The starting design was a helical minibinder of 70 residues, modelled with its second and third helices lying against the target, a phage tail assembly protein from Actinomycetes.

Target sequence: MPEKTPQDRKAKDGGHRFTVGGKTYTLPAISEDAAAQIPGGYMYDAAMKPDDDMAQLRLAFATLEAAKPSPAALTALKSLPAPQMLEVIGAWMGESSGSSD

Starting design: SREEAIRRAKRLIREAKRQGSPMSELRAYVNAFLEHAAAVRRETGGKASPKEVNRRALRLFRRVIREVRQ

Computed backbone of the complex, before any changes:
Amino acid sequence: MPEKTPQDRKAKDGGHRFTVGGKTYTLPAISEDAAAQIPGGYMYDAAMKPDDDMAQLRLAFATLEAAKPSPAALTALKSLPAPQMLEVIGAWMGESSGSSD
Amino acid sequence: SREEAIRRAKRLIREAKRQGSPMSELRAYVNAFLEHAAAVRRETGGKASPKEVNRRALRLFRRVIREVRQ
Repeated sequence: MPEKTPQDRKAKDGGHRFTVGGKTYTLPAISEDAAAQIPGGYMYDAAMKPDDDMAQLRLAFATLEAAKPSPAALTALKSLPAPQMLEVIGAWMGESSGSSD
Repeated sequence: SREEAIRRAKRLIREAKRQGSPMSELRAYVNAFLEHAAAVRRETGGKASPKEVNRRALRLFRRVIREVRQ
């Protein structure tokens, strides 16, 4: 049973919608060509430190930035309390990295 | 092997979802992607470029996500 907000899950060709302060933003899906641009240093650090939350977050944000979200979407995401911000990023990784719903 | 990386990634994601914390899920997704990148490097004997490794790892990661979602 879905507890998520149904109308916020619709994205055009992928990506992930989220809501902050009554406004809806979209985190675009990452393409294979964009994933190719993820900095190797971030990947190396995260691989060498699998339990280091900061290394993991740096790679997650680098991956998100490779997808080129709008500045407004990034600002809105960063304005969320940390648990909600992490939830949005995780949902984006789990939804937009696969096929659209 | 590639199939072992897929099985391990599914286990990581399922276990993190059971824990229910946002950071646990994010960590599992990142580690699953890194497991696939490592598997691609092993399969190609280290000869695939970093960009090609990332492309292939993303394809494997997407397969895992689809299969975990059923």

Helix 2 covered a largely nonpolar surface that included the target's Met43, Leu59, Leu86 and Met93, while helix 3 presented arginines to the target's Glu32 and Asp33. All structures and effects on binding described here were computed, and none was measured. Each variant was built on the best design so far, termed the template.

The first variant changed alanine 16 to arginine, at a helix 1 position with no steady target contact. Incorporating this substitution was predicted to reduce affinity sharply. No reliable pose emerged, and the contacts offered no explanation.

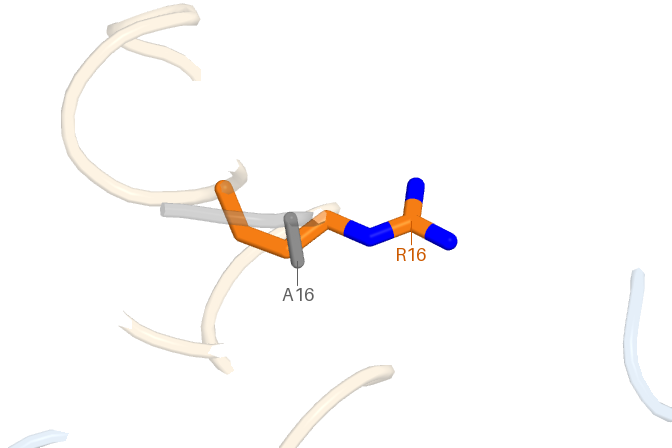
Alanine 16 to arginine, with no target residue near enough to draw; close-ups show old side chains in gray, new ones in orange and target residues in blue. Dashes in these pictures mark polar contacts in a single prediction; a bond that most other predictions lack is treated as absent in the text.

Methionine 23 to tyrosine was paired with arginine 27 to leucine in helix 2. The methionine had packed against the target's Asp53, Leu57 and Leu86, and the arginine had formed a salt bridge with Asp53 and touched Gln56. Following these substitutions, predicted binding was reduced. The pose became uncertain, and either the added bulk or the lost charge could have been responsible.

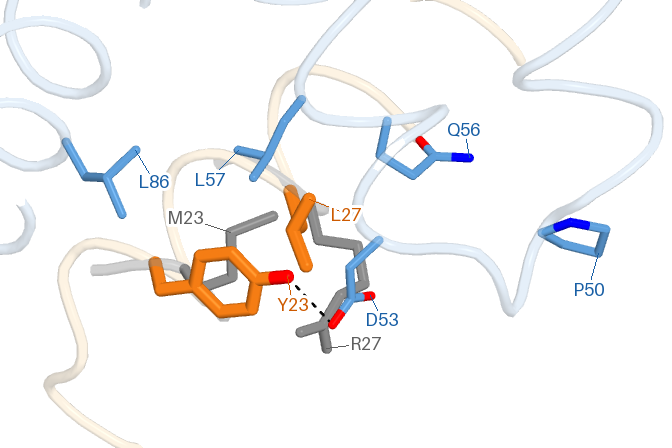
Methionine 23 to tyrosine and arginine 27 to leucine, with target Pro50, Asp53, Gln56, Leu57 and Leu86.

Arginine 62 to tyrosine replaced a helix 3 residue that hydrogen-bonded to the backbone of target Ile30 and rested on Ser97. Modelled binding by this variant trailed far behind that of the template, with no dependable pose. A rigid ring probably could not reproduce the reach of arginine toward that loop.

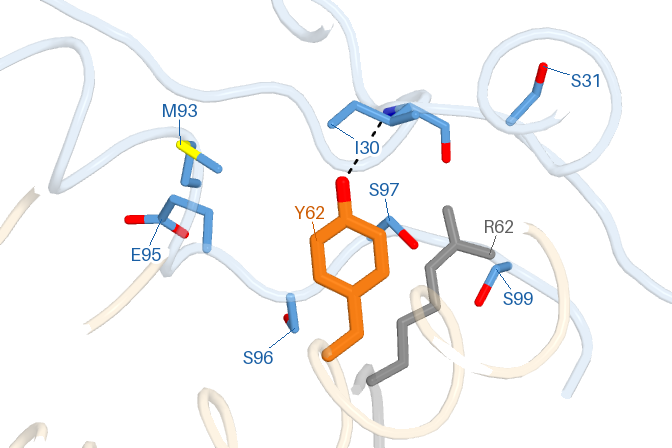
Arginine 62 to tyrosine, with target Ile30, Ser31, Met93 and Glu95 to Ser97.

Phenylalanine 61 to aspartate and arginine 69 to glutamate were introduced together in helix 3. The former residue had grazed target Met93, and the latter Gly94, Glu95, Ser99 and Asp101. Incorporating both was expected to reduce affinity greatly, and no pose was convincing. Added negative charge near an acidic tail may have been unfavorable, although the individual effects were not separated.

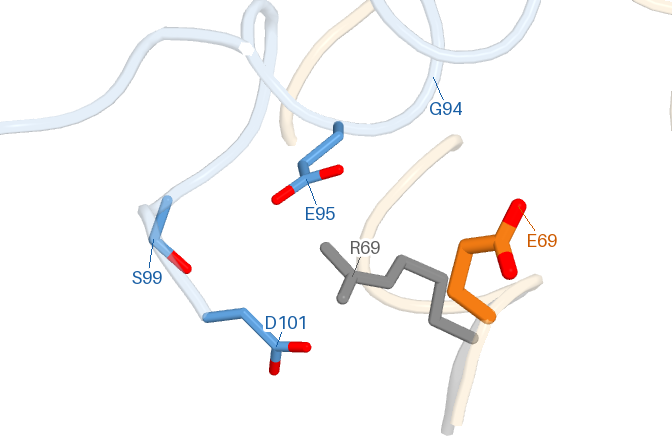
Arginine 69 to glutamate, overlaid on the earlier pose, with target Gly94, Glu95, Ser99 and Asp101.

Arginine 27 to lysine was combined with phenylalanine 61 to tyrosine, altering the partner of target Asp53 and the ring that brushed Met93. Following these substitutions, computed binding was enhanced, and the variant became the template. Lys27 retained the salt bridge and the contact with Gln56, while Tyr61 hydrogen-bonded to the backbone of target Met93 and packed against Ser97. The new hydroxyl was a plausible contributor, but neither substitution was tested alone.

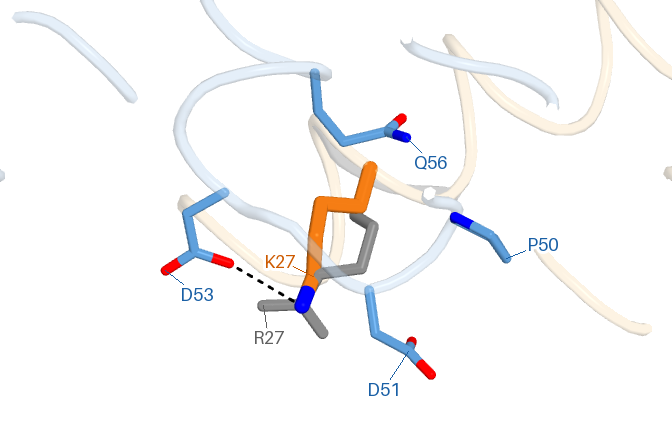
Arginine 27 to lysine, with target Pro50, Asp51, Asp53 and Gln56.

Lysine 51 to leucine altered a helix 3 residue that lay against target Ala36. Predicted binding by this variant fell far short of the template's, and it could not be placed reliably. That modest contact hardly explained the loss, though the lysine's charge may have complemented nearby target Asp33.

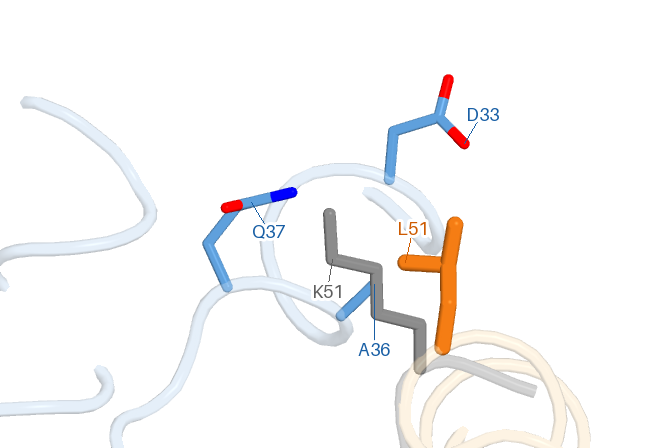
Lysine 51 to leucine, overlaid on the earlier pose, with target Asp33, Ala36 and Gln37.

Asparagine 54 to glycine accompanied arginine 59 to lysine in helix 3. The asparagine had hydrogen-bonded to the backbone of target Ala35 and touched Met43; the arginine had formed a salt bridge with Glu32. Incorporating the pair was predicted to reduce affinity severely, leaving the pose unresolved. Glycine removes the bonding side chain and tends to destabilize helices, but the shorter reach of lysine could also have contributed.

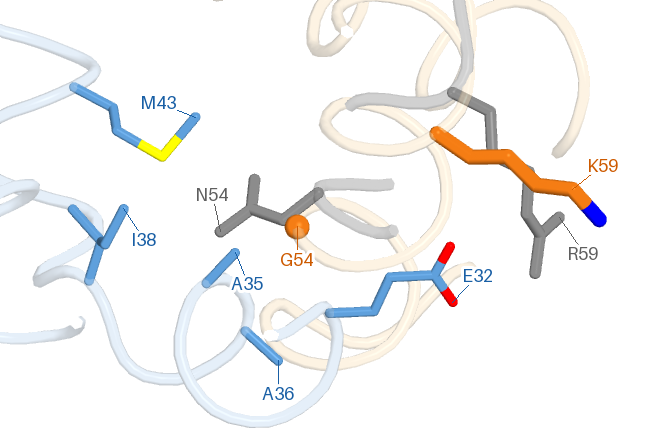
Asparagine 54 to glycine and arginine 59 to lysine, with target Glu32, Ala35, Ala36, Ile38 and Met43.

Arginine 59 to tyrosine changed that same partner of target Glu32 on its own. Following this substitution, modelled binding was greatly reduced. No trustworthy pose remained, consistent with a need for positive charge opposite the glutamate.

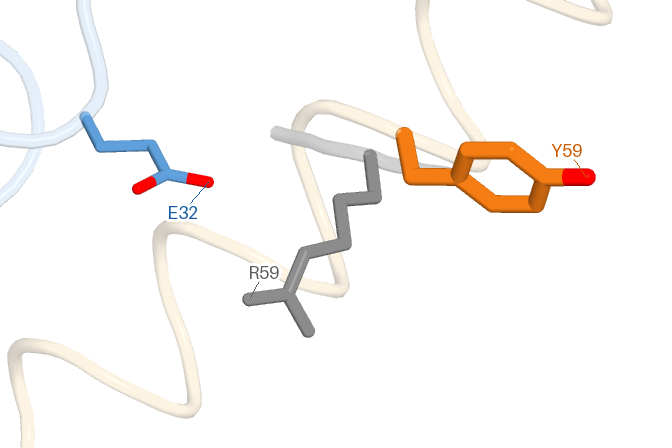
Arginine 59 to tyrosine, with target Glu32.

Lysine 27 to leucine replaced the residue contacting target Asp53 and Gln56. Expected binding by this variant was much weaker than the template's, without a clear pose. Leucine cannot form the salt bridge, which suggested that it had also contributed to the earlier loss alongside Tyr23.

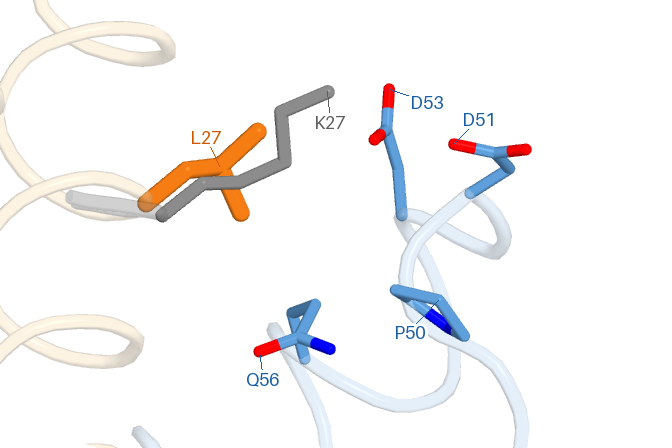
Lysine 27 to leucine, with target Pro50, Asp51, Asp53 and Gln56.

Valine 30 to isoleucine enlarged a helix 2 residue packed against target Gln56, Leu59 and Met93. Incorporating it was predicted to leave affinity essentially unaltered, and the template was retained. Ile30 kept Gln56 and Met93 but exchanged Leu59 for Ala60, so the site apparently accommodated the extra carbon without benefiting.

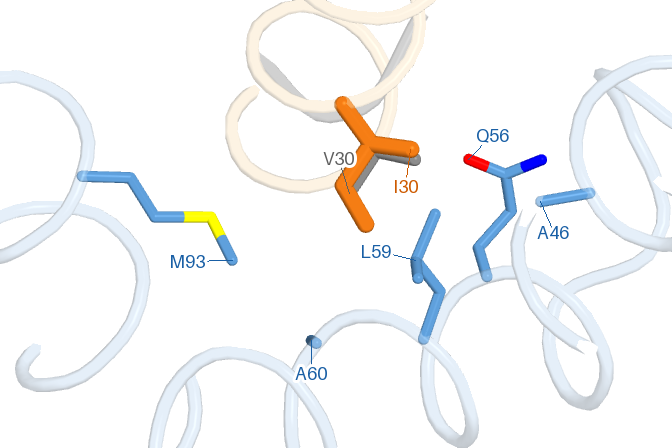
Valine 30 to isoleucine, with target Ala46, Gln56, Leu59, Ala60 and Met93.

Isoleucine 65 to serine changed a helix 3 residue resting on target Gly94. Following this substitution, computed binding dropped steeply, and the pose was indeterminate. Glycine leaves its backbone exposed to close packing, which a small polar side chain was probably unable to supply.

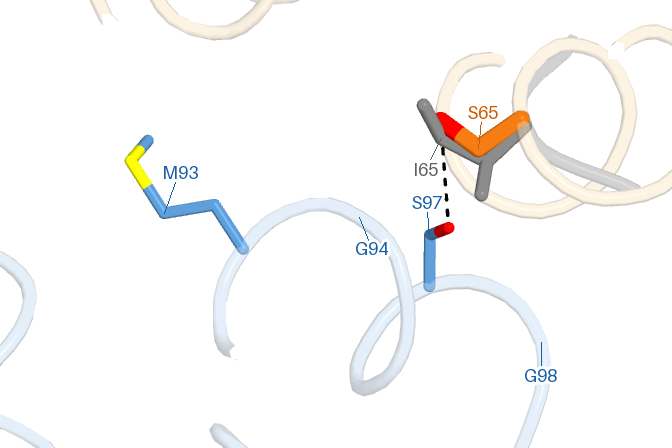
Isoleucine 65 to serine, with target Met93, Gly94, Ser97 and Gly98.

Lysine 27 to methionine returned to the position facing target Asp53 and Gln56. Modelled binding by this variant trailed that of the template. Met27 packed against target Gln56 and Leu57 but made no salt bridge, and neighboring contacts shifted, with binder Met23 leaving Asp53. A flexible, unbranched chain seemed to mimic lysine better than leucine had, without compensating for the charge.

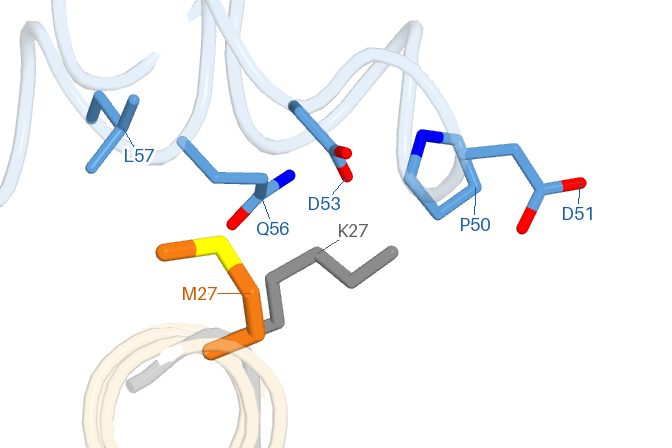
Lysine 27 to methionine, with target Pro50, Asp51, Asp53, Gln56 and Leu57.

Methionine 23 to valine was paired with lysine 51 to leucine, affecting contacts with target Asp53 and Leu86 and with Ala36, respectively. Incorporating both was expected to reduce affinity drastically. The pose was again unreliable, and because Leu51 alone had been similarly damaging, the valine could not be judged.

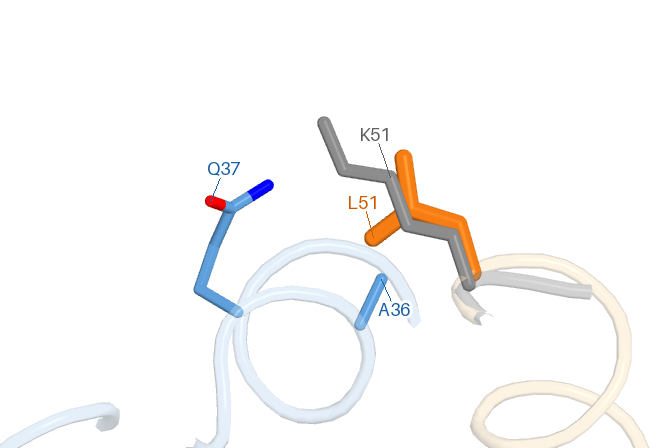
Lysine 51 to leucine, overlaid on the earlier pose, with target Ala36 and Gln37.

Alanine 37 to valine enlarged a helix 2 residue that only skimmed target Met43. Following this substitution, predicted binding was enhanced, and the variant became the template. Val37 packed against Met43, which binder Phe33 relinquished, and binder Asn31 gained a hydrogen bond to target Gln56. The branched side chain probably filled space that alanine had left beside the methionine.

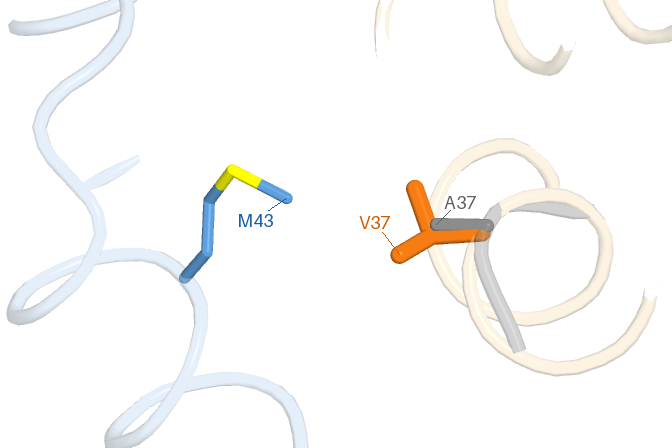
Alanine 37 to valine, with target Met43.

Alanine 16 to arginine was revisited on this template, where the alanine still lacked a steady target contact. Computed binding by the variant was weaker than the template's. Arg16 now formed a salt bridge with target Asp51, which binder Lys27 also touched, so the contacts did not explain the decline. In both backgrounds, the large side chain may have disturbed the binder's own packing.

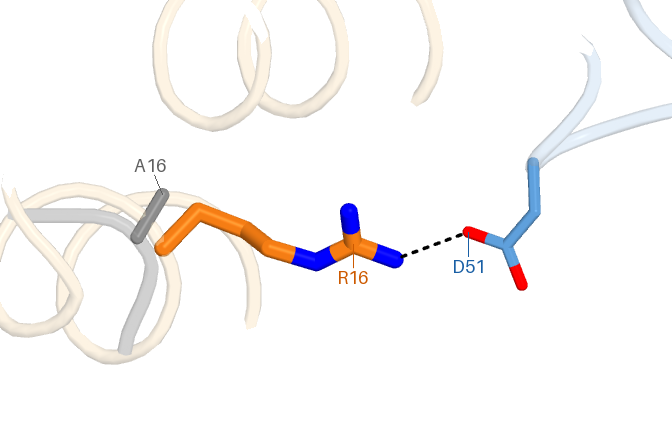
Alanine 16 to arginine, with target Asp51.

Valine 30 to alanine shortened the residue seated against target Gln56, Leu59 and Met93. Incorporating it was predicted to reduce affinity substantially. Ala30 scarcely reached those residues, although binder Phe33 regained Met43. Together with the tolerance of isoleucine, this implied that the site needed at least the bulk of valine.

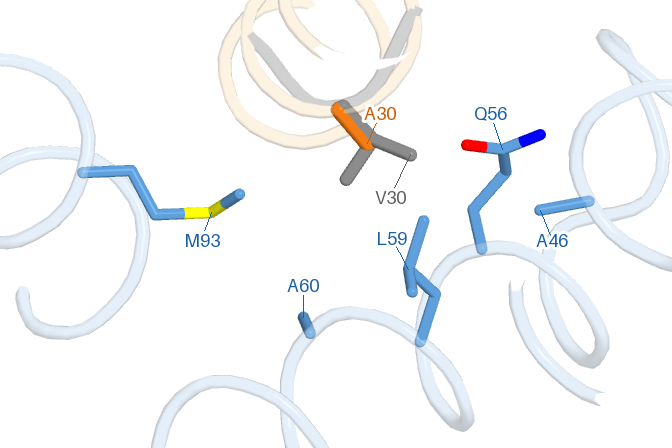
Valine 30 to alanine, with target Ala46, Gln56, Leu59, Ala60 and Met93.

Lysine 10 to alanine altered a helix 1 residue with no persistent target contact. Following this substitution, modelled binding was enhanced, and the variant was carried forward. Ala10 likewise stayed clear of the target, but binder Arg62 gained a salt bridge with target Glu32, while binder Asn31 lost its contacts with Pro50 and Gln56. The benefit was presumably indirect, perhaps reflecting alanine's preference for helices.

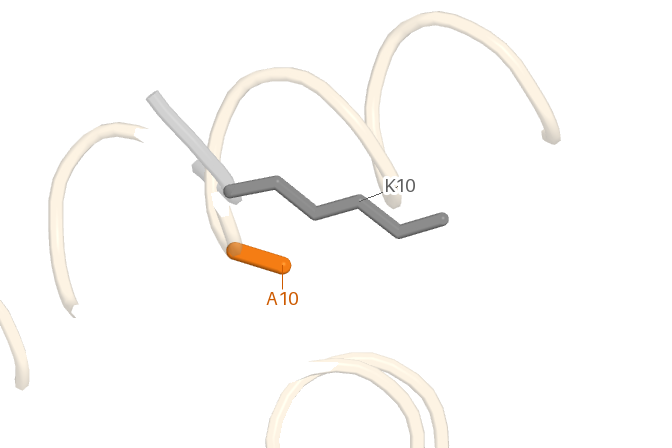
Lysine 10 to alanine, with no target residue near enough to draw.

This variant was the best overall, combining lysine 10 to alanine, arginine 27 to lysine, alanine 37 to valine and phenylalanine 61 to tyrosine. Its interface was modelled with confidence, and its predicted binding far surpassed that of the starting design.

Final design: SREEAIRRAARLIREAKRQGSPMSELKAYVNAFLEHVAAVRRETGGKASPKEVNRRALRLYRRVIREVRQ

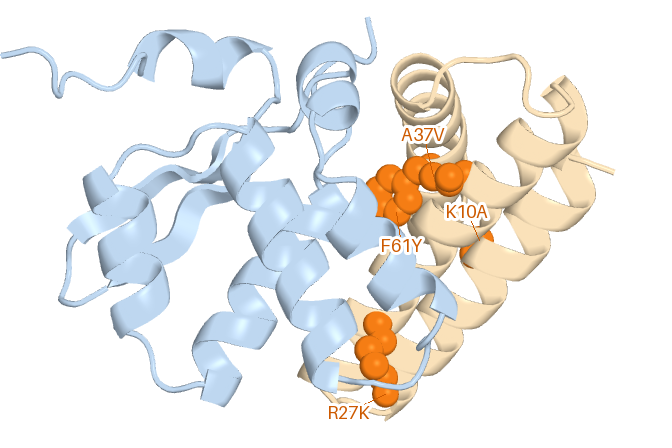
The final complex, with the target in pale blue, the binder in pale orange and side chains that differ from the start as orange spheres.

Overall, the predictions favored nonpolar packing flanked by positive charge. On binder helix 2, they preferred valine or isoleucine at position 30, against target Gln56 and Met93, and valine at 37, against Met43. Binder Pro22, Leu26, Tyr29 and Leu34 extended this surface but were never varied. The target's acidic residues called for lysine or arginine at binder position 27, opposite Asp53, and arginines at 59 and 62, near Glu32. Helix 3 also favored lysine at 51 and isoleucine at 65, over target Gly94. Binder Asn54 and Tyr61 hydrogen-bonded to the target backbone, although their individual contributions remained unresolved.

The predictions disfavored neutralizing these basic positions, shrinking residues 30 or 65, and introducing acidic residues together at 61 and 69. On helix 1, they preferred alanine at positions 10 and 16, even where an arginine at 16 offered an additional salt bridge.